Student: The target is the REDY-like protein HapK from Amnibacterium: MLRAVYVRTLKEGVTDDEYIDAWMPEGTAREDYPARVTVSHSTVDERSTVTVFEFEGDPEHVLDDLGALVRPDWRDRVGALVEHTDVETIFVETVSYGSVEAPASA

The starting nanobody, numbered sequentially rather than by an antibody scheme, is: QVQLQESGGGLVQPGGSLRLSCAASGSIISKYDVGWYRQPPGKQREWVATIGTRGKTQYADSVKGRFAISRDNAKNTVYLQMNDLKPEDTAVYYCNADDFTGESWGQGTQVTVSS

Predicted starting complex, target first:
């Protein structure tokens, strides 16, 4: 499991939909997206966000897999919506244990 | 850390051709999404073309059919073939390498299209 992690402060008034649209390839619906993406907002500063792209992949080919997930001009488009980026990096999961409570079938 | 050096710019007449080169050192260019960008006089920098790590190419509408981006892994170099050049193509051209944790830029090469 690989995770590309971006901690960003969005400009005032930017919605999640505007932000996500900045990297989404043309003609790709979110339900067809080949990776799990989460956008989370800080509980103390709602403009502070963490975006995580989770995907299976070979660490030697991580850039191939990420390149397929975003449009080619994503940096300029995202940059227009962001005040600053504090973290930008890729992690390889080495340990996983436990579970997060999810309501079973409710 | 990858370093990039552009070359191949110059003065050319309308309808002419140029091939720009982006030579990489310090890393293997095929590990990056590589793009060409241009900054026309008095304007903001704009995206021109990208070649992905698997070789997928994409182009801005203004250059489709006239420009071609390619990669030669043996020479650690990315090229931009520019055909049917027009005065509006006049700009400083930059290459960019992006590994999704950061980006590196070359110093730029001037292309001037003038009769």
């Amino acid at each position: 499991m690989l995770r590309a992690v971006y901690v960003r402060t969005l400009k005032e008034g930017v919605t999640d939909d505007e932000y996500i649209d900045a990297w989404m390839p043309e003609g790709t619906a979110r339900e067809d997206y080949p990776a799990r993406v989460t956008v989370s907002h800080s509980t103390v500063d709602e403009r502070s966000t963490v975006t995580v792209f989770e995907f299976e992949g070979d660490p030697e080919h991580v850039l191939d897999d990420l390149g397929a997930l975003v449009r080619p001009d994503w940096r300029d488009r995202v940059g227009a919506l962001v005040e600053h980026t504090d973290v930008e990096t890729i992690f390889v999961e080495t340990v996983s244990y436990g579970s997060v409570e999810a309501p079973a079938s409710a | 850390q990858v370093q990039l050096q552009e070359s191949g710019g110059g003065l050319v007449q309308p309808g002419g051709s140029l091939r720009l080169s982006c030579a990489a050192s310090g890393s293997i260019i095929s590990k990056y999404d590589v793009g060409w960008y241009r900054q026309p006089p008095g304007k903001q920098r704009e995206w021109v073309a990208t070649i992905g790590t698997r070789g997928k190419t994409q182009y801005a509408d203004s250059v489709k059919g006239r420009f071609a981006i390619s990669r030669d892994n043996a020479k650690n170099t990315v090229y931009l073939q520019m055909n049917d050049l027009k005065p509006e193509d006049t700009a400083v051209y930059y290459c960019n390498a992006d590994d999704f944790t950061g980006e590196s830029w070359g110093q730029g090469t001037q292309v001037t299209v003038s009769s």

Tutor: Every structure and binding effect here is predicted from computed models, not measured.

Student: Does D to E at position 98 of the binder give tighter, looser or the same predicted binding?

Tutor: Looser, by prediction. D98, in CDR3, lies against the target's R75 and forms a salt bridge with it. E keeps the charge but adds length, which may spoil that fit, though the candidate has no reliable placement to confirm this.

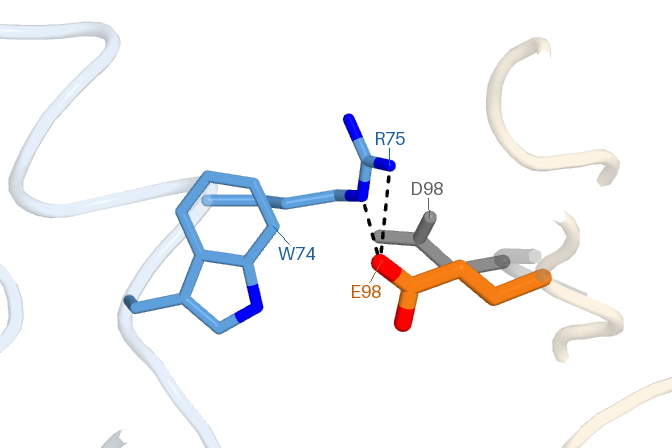
D to E at position 98 near the target's W74 and R75, with the old side chain gray, the new one orange and target residues blue. Only one of the repeated predictions is pictured each time, with dashes for its possible hydrogen bonds; the text counts only contacts that most of the models share.

Student: How do T to I at position 101 and G to D at position 102 change engagement?

Tutor: They weaken predicted engagement. In CDR3, T101 rests on the target's strand residues T89 and I90, while G102 grazes its R75 and E88. Losing a hydroxyl or putting an acid near E88 could hurt, but the pose is uncertain.

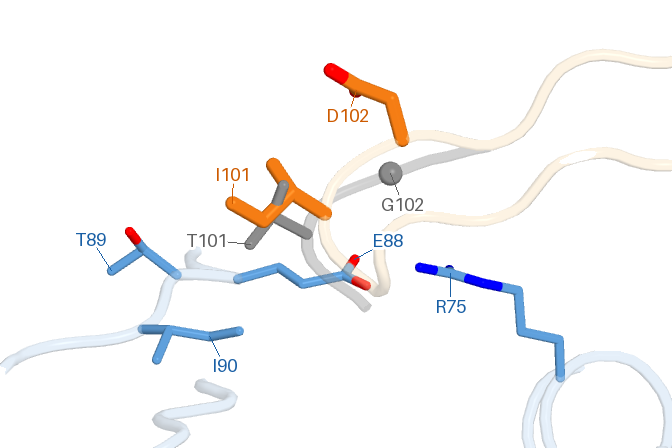
T to I at position 101 and G to D at position 102, with the target's R75, E88, T89 and I90.

Student: Would T to I at position 101, G to L at position 102 and E to Q at position 103 be expected to raise or lower binding?

Tutor: Lower it, most likely, according to the prediction. Besides altering those strand contacts, this neutralizes the binder's E103, which lies against the target's positive R75. The candidate docks unconvincingly, and no single mutation can be blamed.

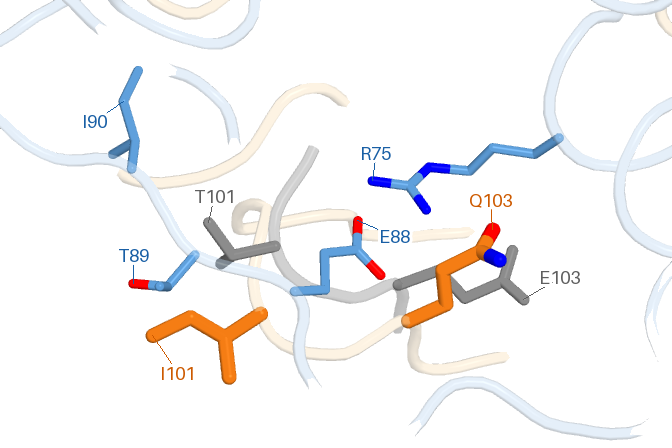
T to I at position 101 and E to Q at position 103, with the target's R75, E88, T89 and I90.

Student: Are T to N at position 53, F to Y at position 100 and T to W at position 101 favourable together?

Tutor: No, they are predicted to be unfavourable. T53, in CDR2, touches the target's L63 and hydrogen-bonds to its D64. The binder's F100 nestles among the target's L63, L66, G67, V70 and W74. An added hydroxyl there, or a bulky W next door, might fit poorly, but no dependable pose emerges.

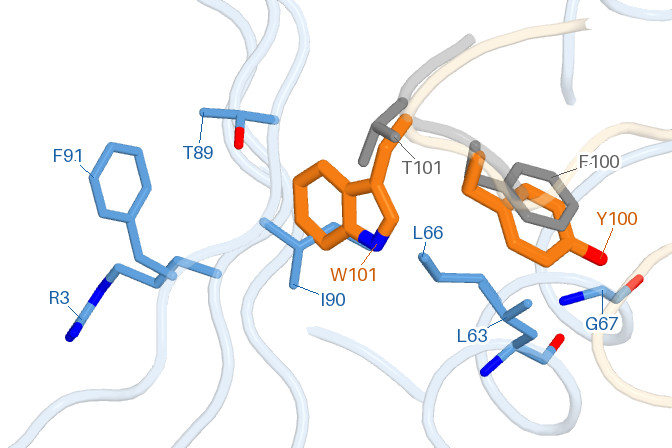
F to Y at position 100 and T to W at position 101, laid onto the earlier design's pose, with target residues including L63, L66 and I90.

Student: How does Q to M at position 58 affect the computed favourability of binding?

Tutor: It goes down in the prediction. Q58, in CDR2, leans on the target's loop residue P72. Nonpolar M seems reasonable beside a proline, but its placement is unresolved and the contacts don't explain the loss.

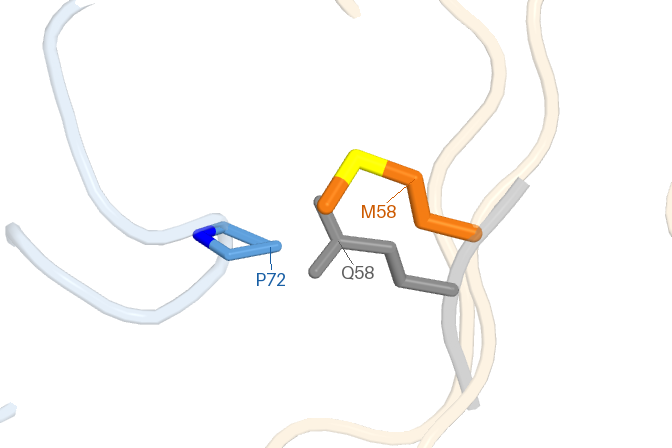
Q to M at position 58, with the target's P72.

Student: What is the verdict on G to Y at position 52 with T to Q at position 101?

Tutor: Tighter predicted binding, making this the current lead. G52, in CDR2, has no stable contact, whereas Y reaches the target's G67, where the missing side chain presumably leaves room for a ring. Q101 keeps the strand contacts and adds hydrogen bonds to the target's T89 and I90 backbone. The binder's framework Y37 also gains a hydrogen bond to the target's P72 backbone. Either mutation could be responsible.

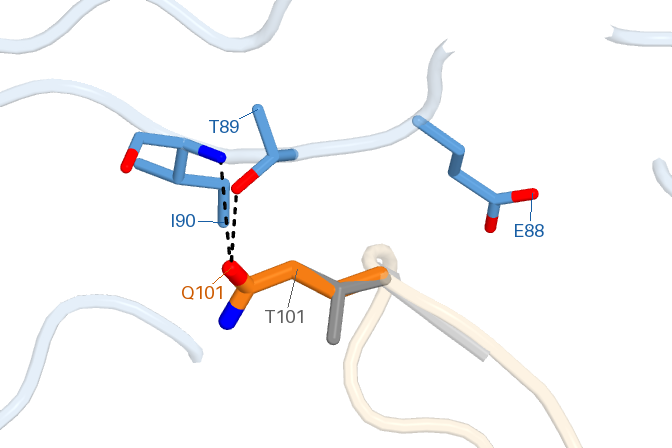
T to Q at position 101, with the target's E88, T89 and I90.

Student: What does F to S at position 100 do to engagement?

Tutor: It greatly weakens predicted engagement. F100 fills that hydrophobic pocket while its backbone hydrogen-bonds to the target's Y6. Small, polar S probably leaves the pocket empty, and the model finds no trustworthy pose.

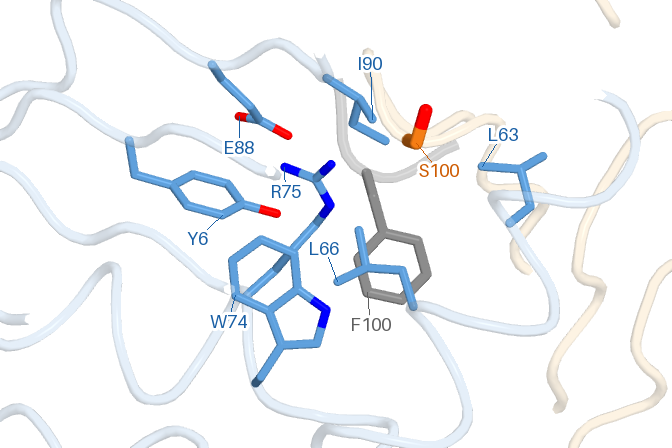
F to S at position 100, with target residues including Y6, L63, L66 and W74.

Student: Would D to I at position 33 be expected to raise or lower binding?

Tutor: Raise it substantially, the model predicts, so this becomes the current lead. D33, in CDR1, only skims the target's G67, while I settles against its L63. The binder's T53 and R54 gain backbone hydrogen bonds to the target's D64, and R54 reaches its H61. Replacing a charge beside a hydrophobic patch plausibly seats CDR2 better too.

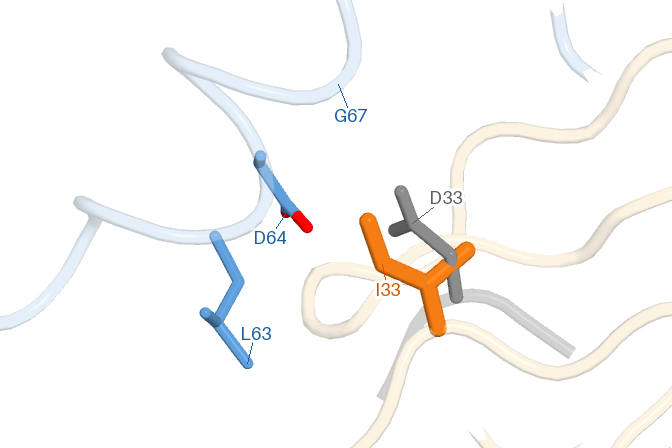
D to I at position 33, with the target's L63, D64 and G67.

Student: Is K to F at position 31 with G to E at position 102 favourable?

Tutor: No, the prediction is unfavourable. In CDR1, F31 just brushes the target's L63, as K does. In the current lead, G102 makes a backbone hydrogen bond to the target's E88. E102 loses it and brings like charges close, which may explain the decline.

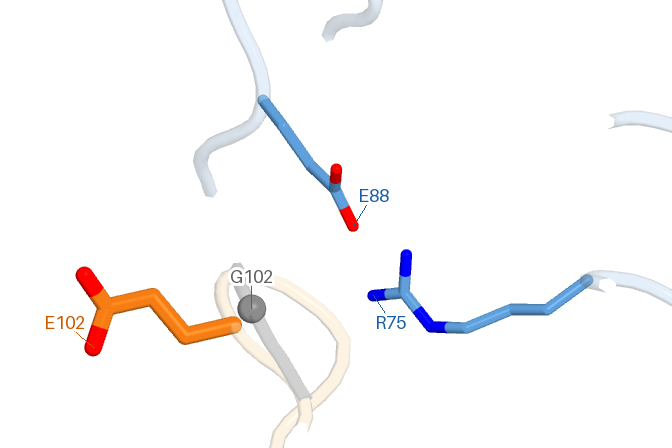
G to E at position 102, with the target's R75 and E88.

Student: How does R to Q at position 54 affect the predicted favourability of binding?

Tutor: It is essentially unaffected in the model, and the current lead stays. Q54 keeps the contact with the target's H61 and the backbone hydrogen bond to its D64. Packing against D64 fades, as does the binder's Q58 contact with P72. The positive charge appears dispensable.

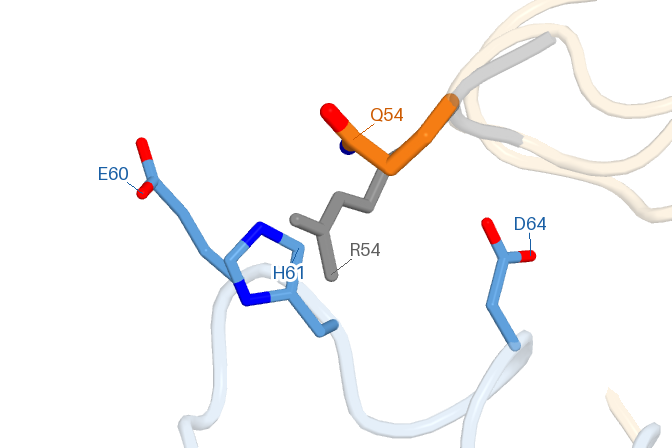
R to Q at position 54, with the target's E60, H61 and D64.

Student: Is modelled binding tighter, looser or the same with T to M at position 53?

Tutor: Looser, as computed. M still contacts the target's L63 and D64 and keeps the backbone hydrogen bond, but loses the side-chain bond to D64. That suggests the hydroxyl of T matters.

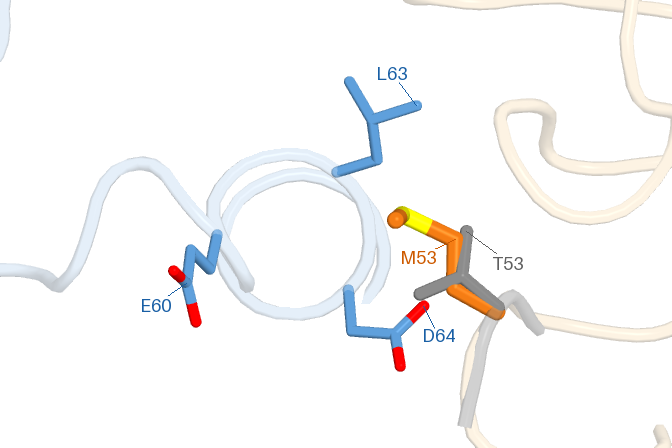
T to M at position 53, with the target's E60, L63 and D64.

Student: How do I to V at position 33 and Y to N at position 52 change engagement?

Tutor: They weaken modelled engagement. The shorter V hardly reaches the target's L63, and N contacts its D64 instead of G67. The binder also loses Q58's contact with P72 and Q101's hydrogen bond to T89. Shrinking both side chains probably loosens the fit along the target's helix.

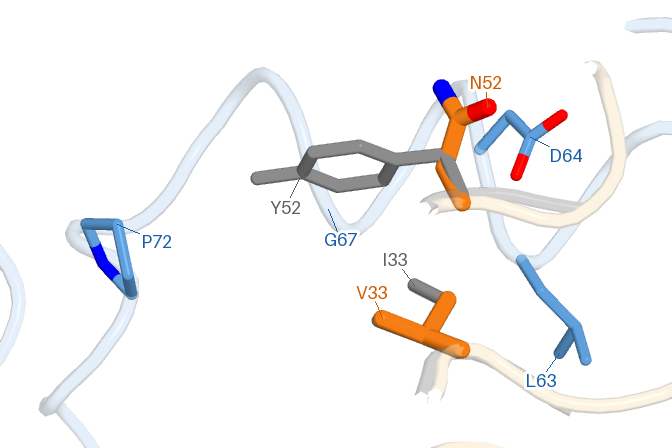
I to V at position 33 and Y to N at position 52, with the target's L63, D64, G67 and P72.

Student: Would Y to H at position 32 with G to P at position 102 be predicted to raise or lower binding?

Tutor: Lower it, most likely, going by the model. H32 gives up CDR1's faint Y32 contact with the target's L63. P102, which has no backbone NH, loses the hydrogen bond to its E88. The binder's F100 bond to Y6, Q101 packing against T89 and Q58 contact with P72 also go, so proline may be distorting CDR3.

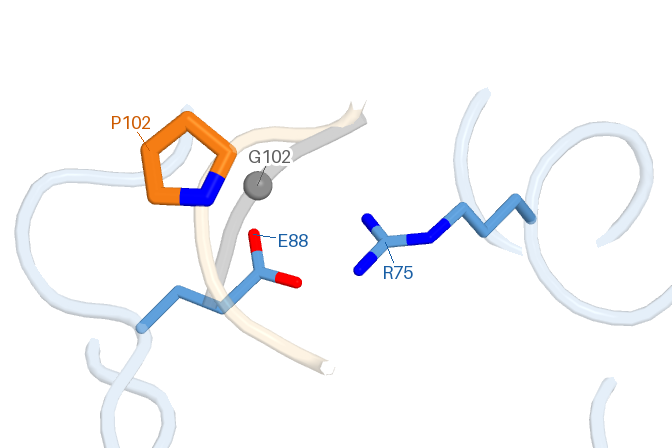
G to P at position 102, with the target's R75 and E88.

Student: Are K to L at position 31, R to Q at position 54 and E to D at position 103 favourable?

Tutor: Yes, they are predicted to be, and all enter the current lead. L31 only grazes the target's L63, Q54 behaves as before, and D103 retains the salt bridge E103 has with the target's R75. The binder's D98 loses packing against R75. Q54 alone is neutral, which points toward the other mutations or the combination, but the contacts don't explain the gain.

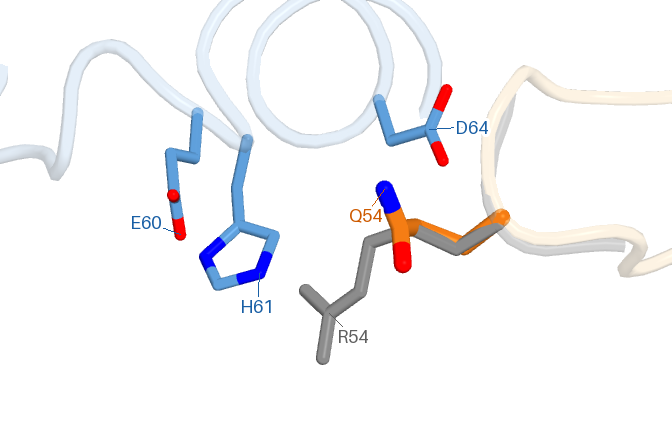
R to Q at position 54, with the target's E60, H61 and D64.

Student: How does D to S at position 99 affect the computed favourability of binding?

Tutor: It is about unchanged in the prediction, so D stays. D99, in CDR3, rests against the target's L63, while S only skims L63 and I90. The binder's G102 regains a backbone hydrogen bond to the target's E88, perhaps compensating.

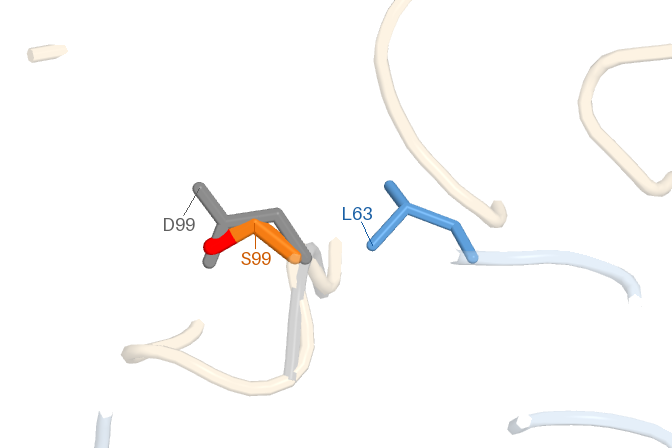
D to S at position 99, with the target's L63.

Student: And the verdict on D to T at position 99?

Tutor: About the same predicted binding, so the current lead stands. T keeps the contact with the target's L63, and the binder gains G102's bond to E88 but loses Q58's contact with P72. This position seems not to need a charge.

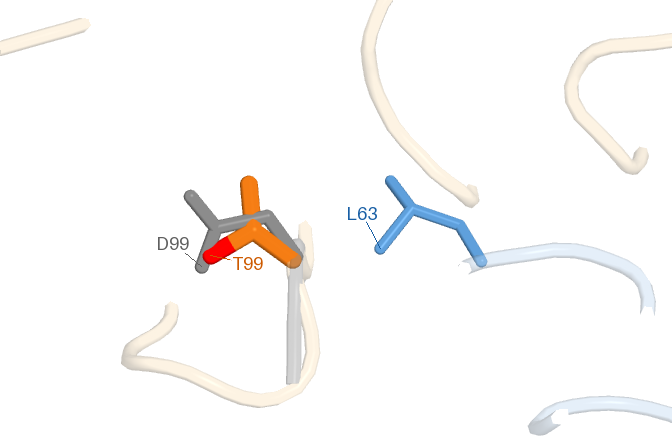
D to T at position 99, with the target's L63.

Student: Which candidate is best overall?

Tutor: The one carrying L31, I33, Y52, Q54, Q101 and D103, with a confidently modelled interface and far better predicted binding than the start: QVQLQESGGGLVQPGGSLRLSCAASGSIISLYIVGWYRQPPGKQREWVATIYTQGKTQYADSVKGRFAISRDNAKNTVYLQMNDLKPEDTAVYYCNADDFQGDSWGQGTQVTVSS

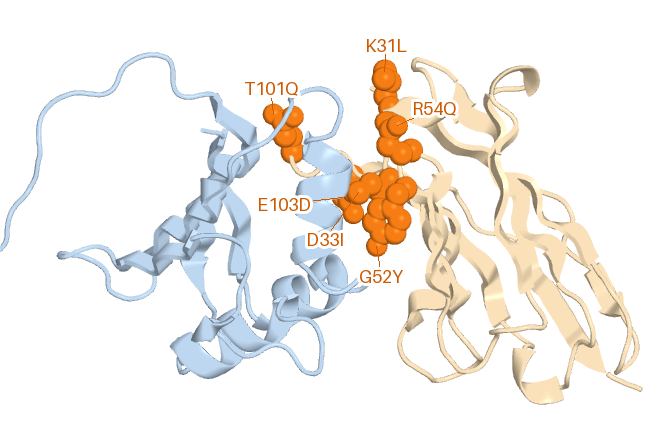
The whole final complex, with the target pale blue, the binder pale orange and side chains that differ from the start as orange spheres.

Student: What does this target want from a binder?

Tutor: The predictions favour hydrophobic cover around the target's L63, with the binder's F100 in the pocket and I33 alongside. They favour Y52 over the target's G67 and Q101 hydrogen-bonding to its strand, although these arrive together. Around that core, they favour T53's hydroxyl for the target's D64 and short acids at 98 and 103 for its R75. In the framework, the binder's R45 pairs with the target's D76, while Y37 and W47 join Q58 at its P72.

Binder positions 54 and 99 tolerate the neutral polar replacements tried. The predictions argue against a small polar residue at 100, an acid at 33, E at 98, and M at 53 or 58. G102 looks worth keeping, since every candidate replacing it fares worse, though always alongside other mutations.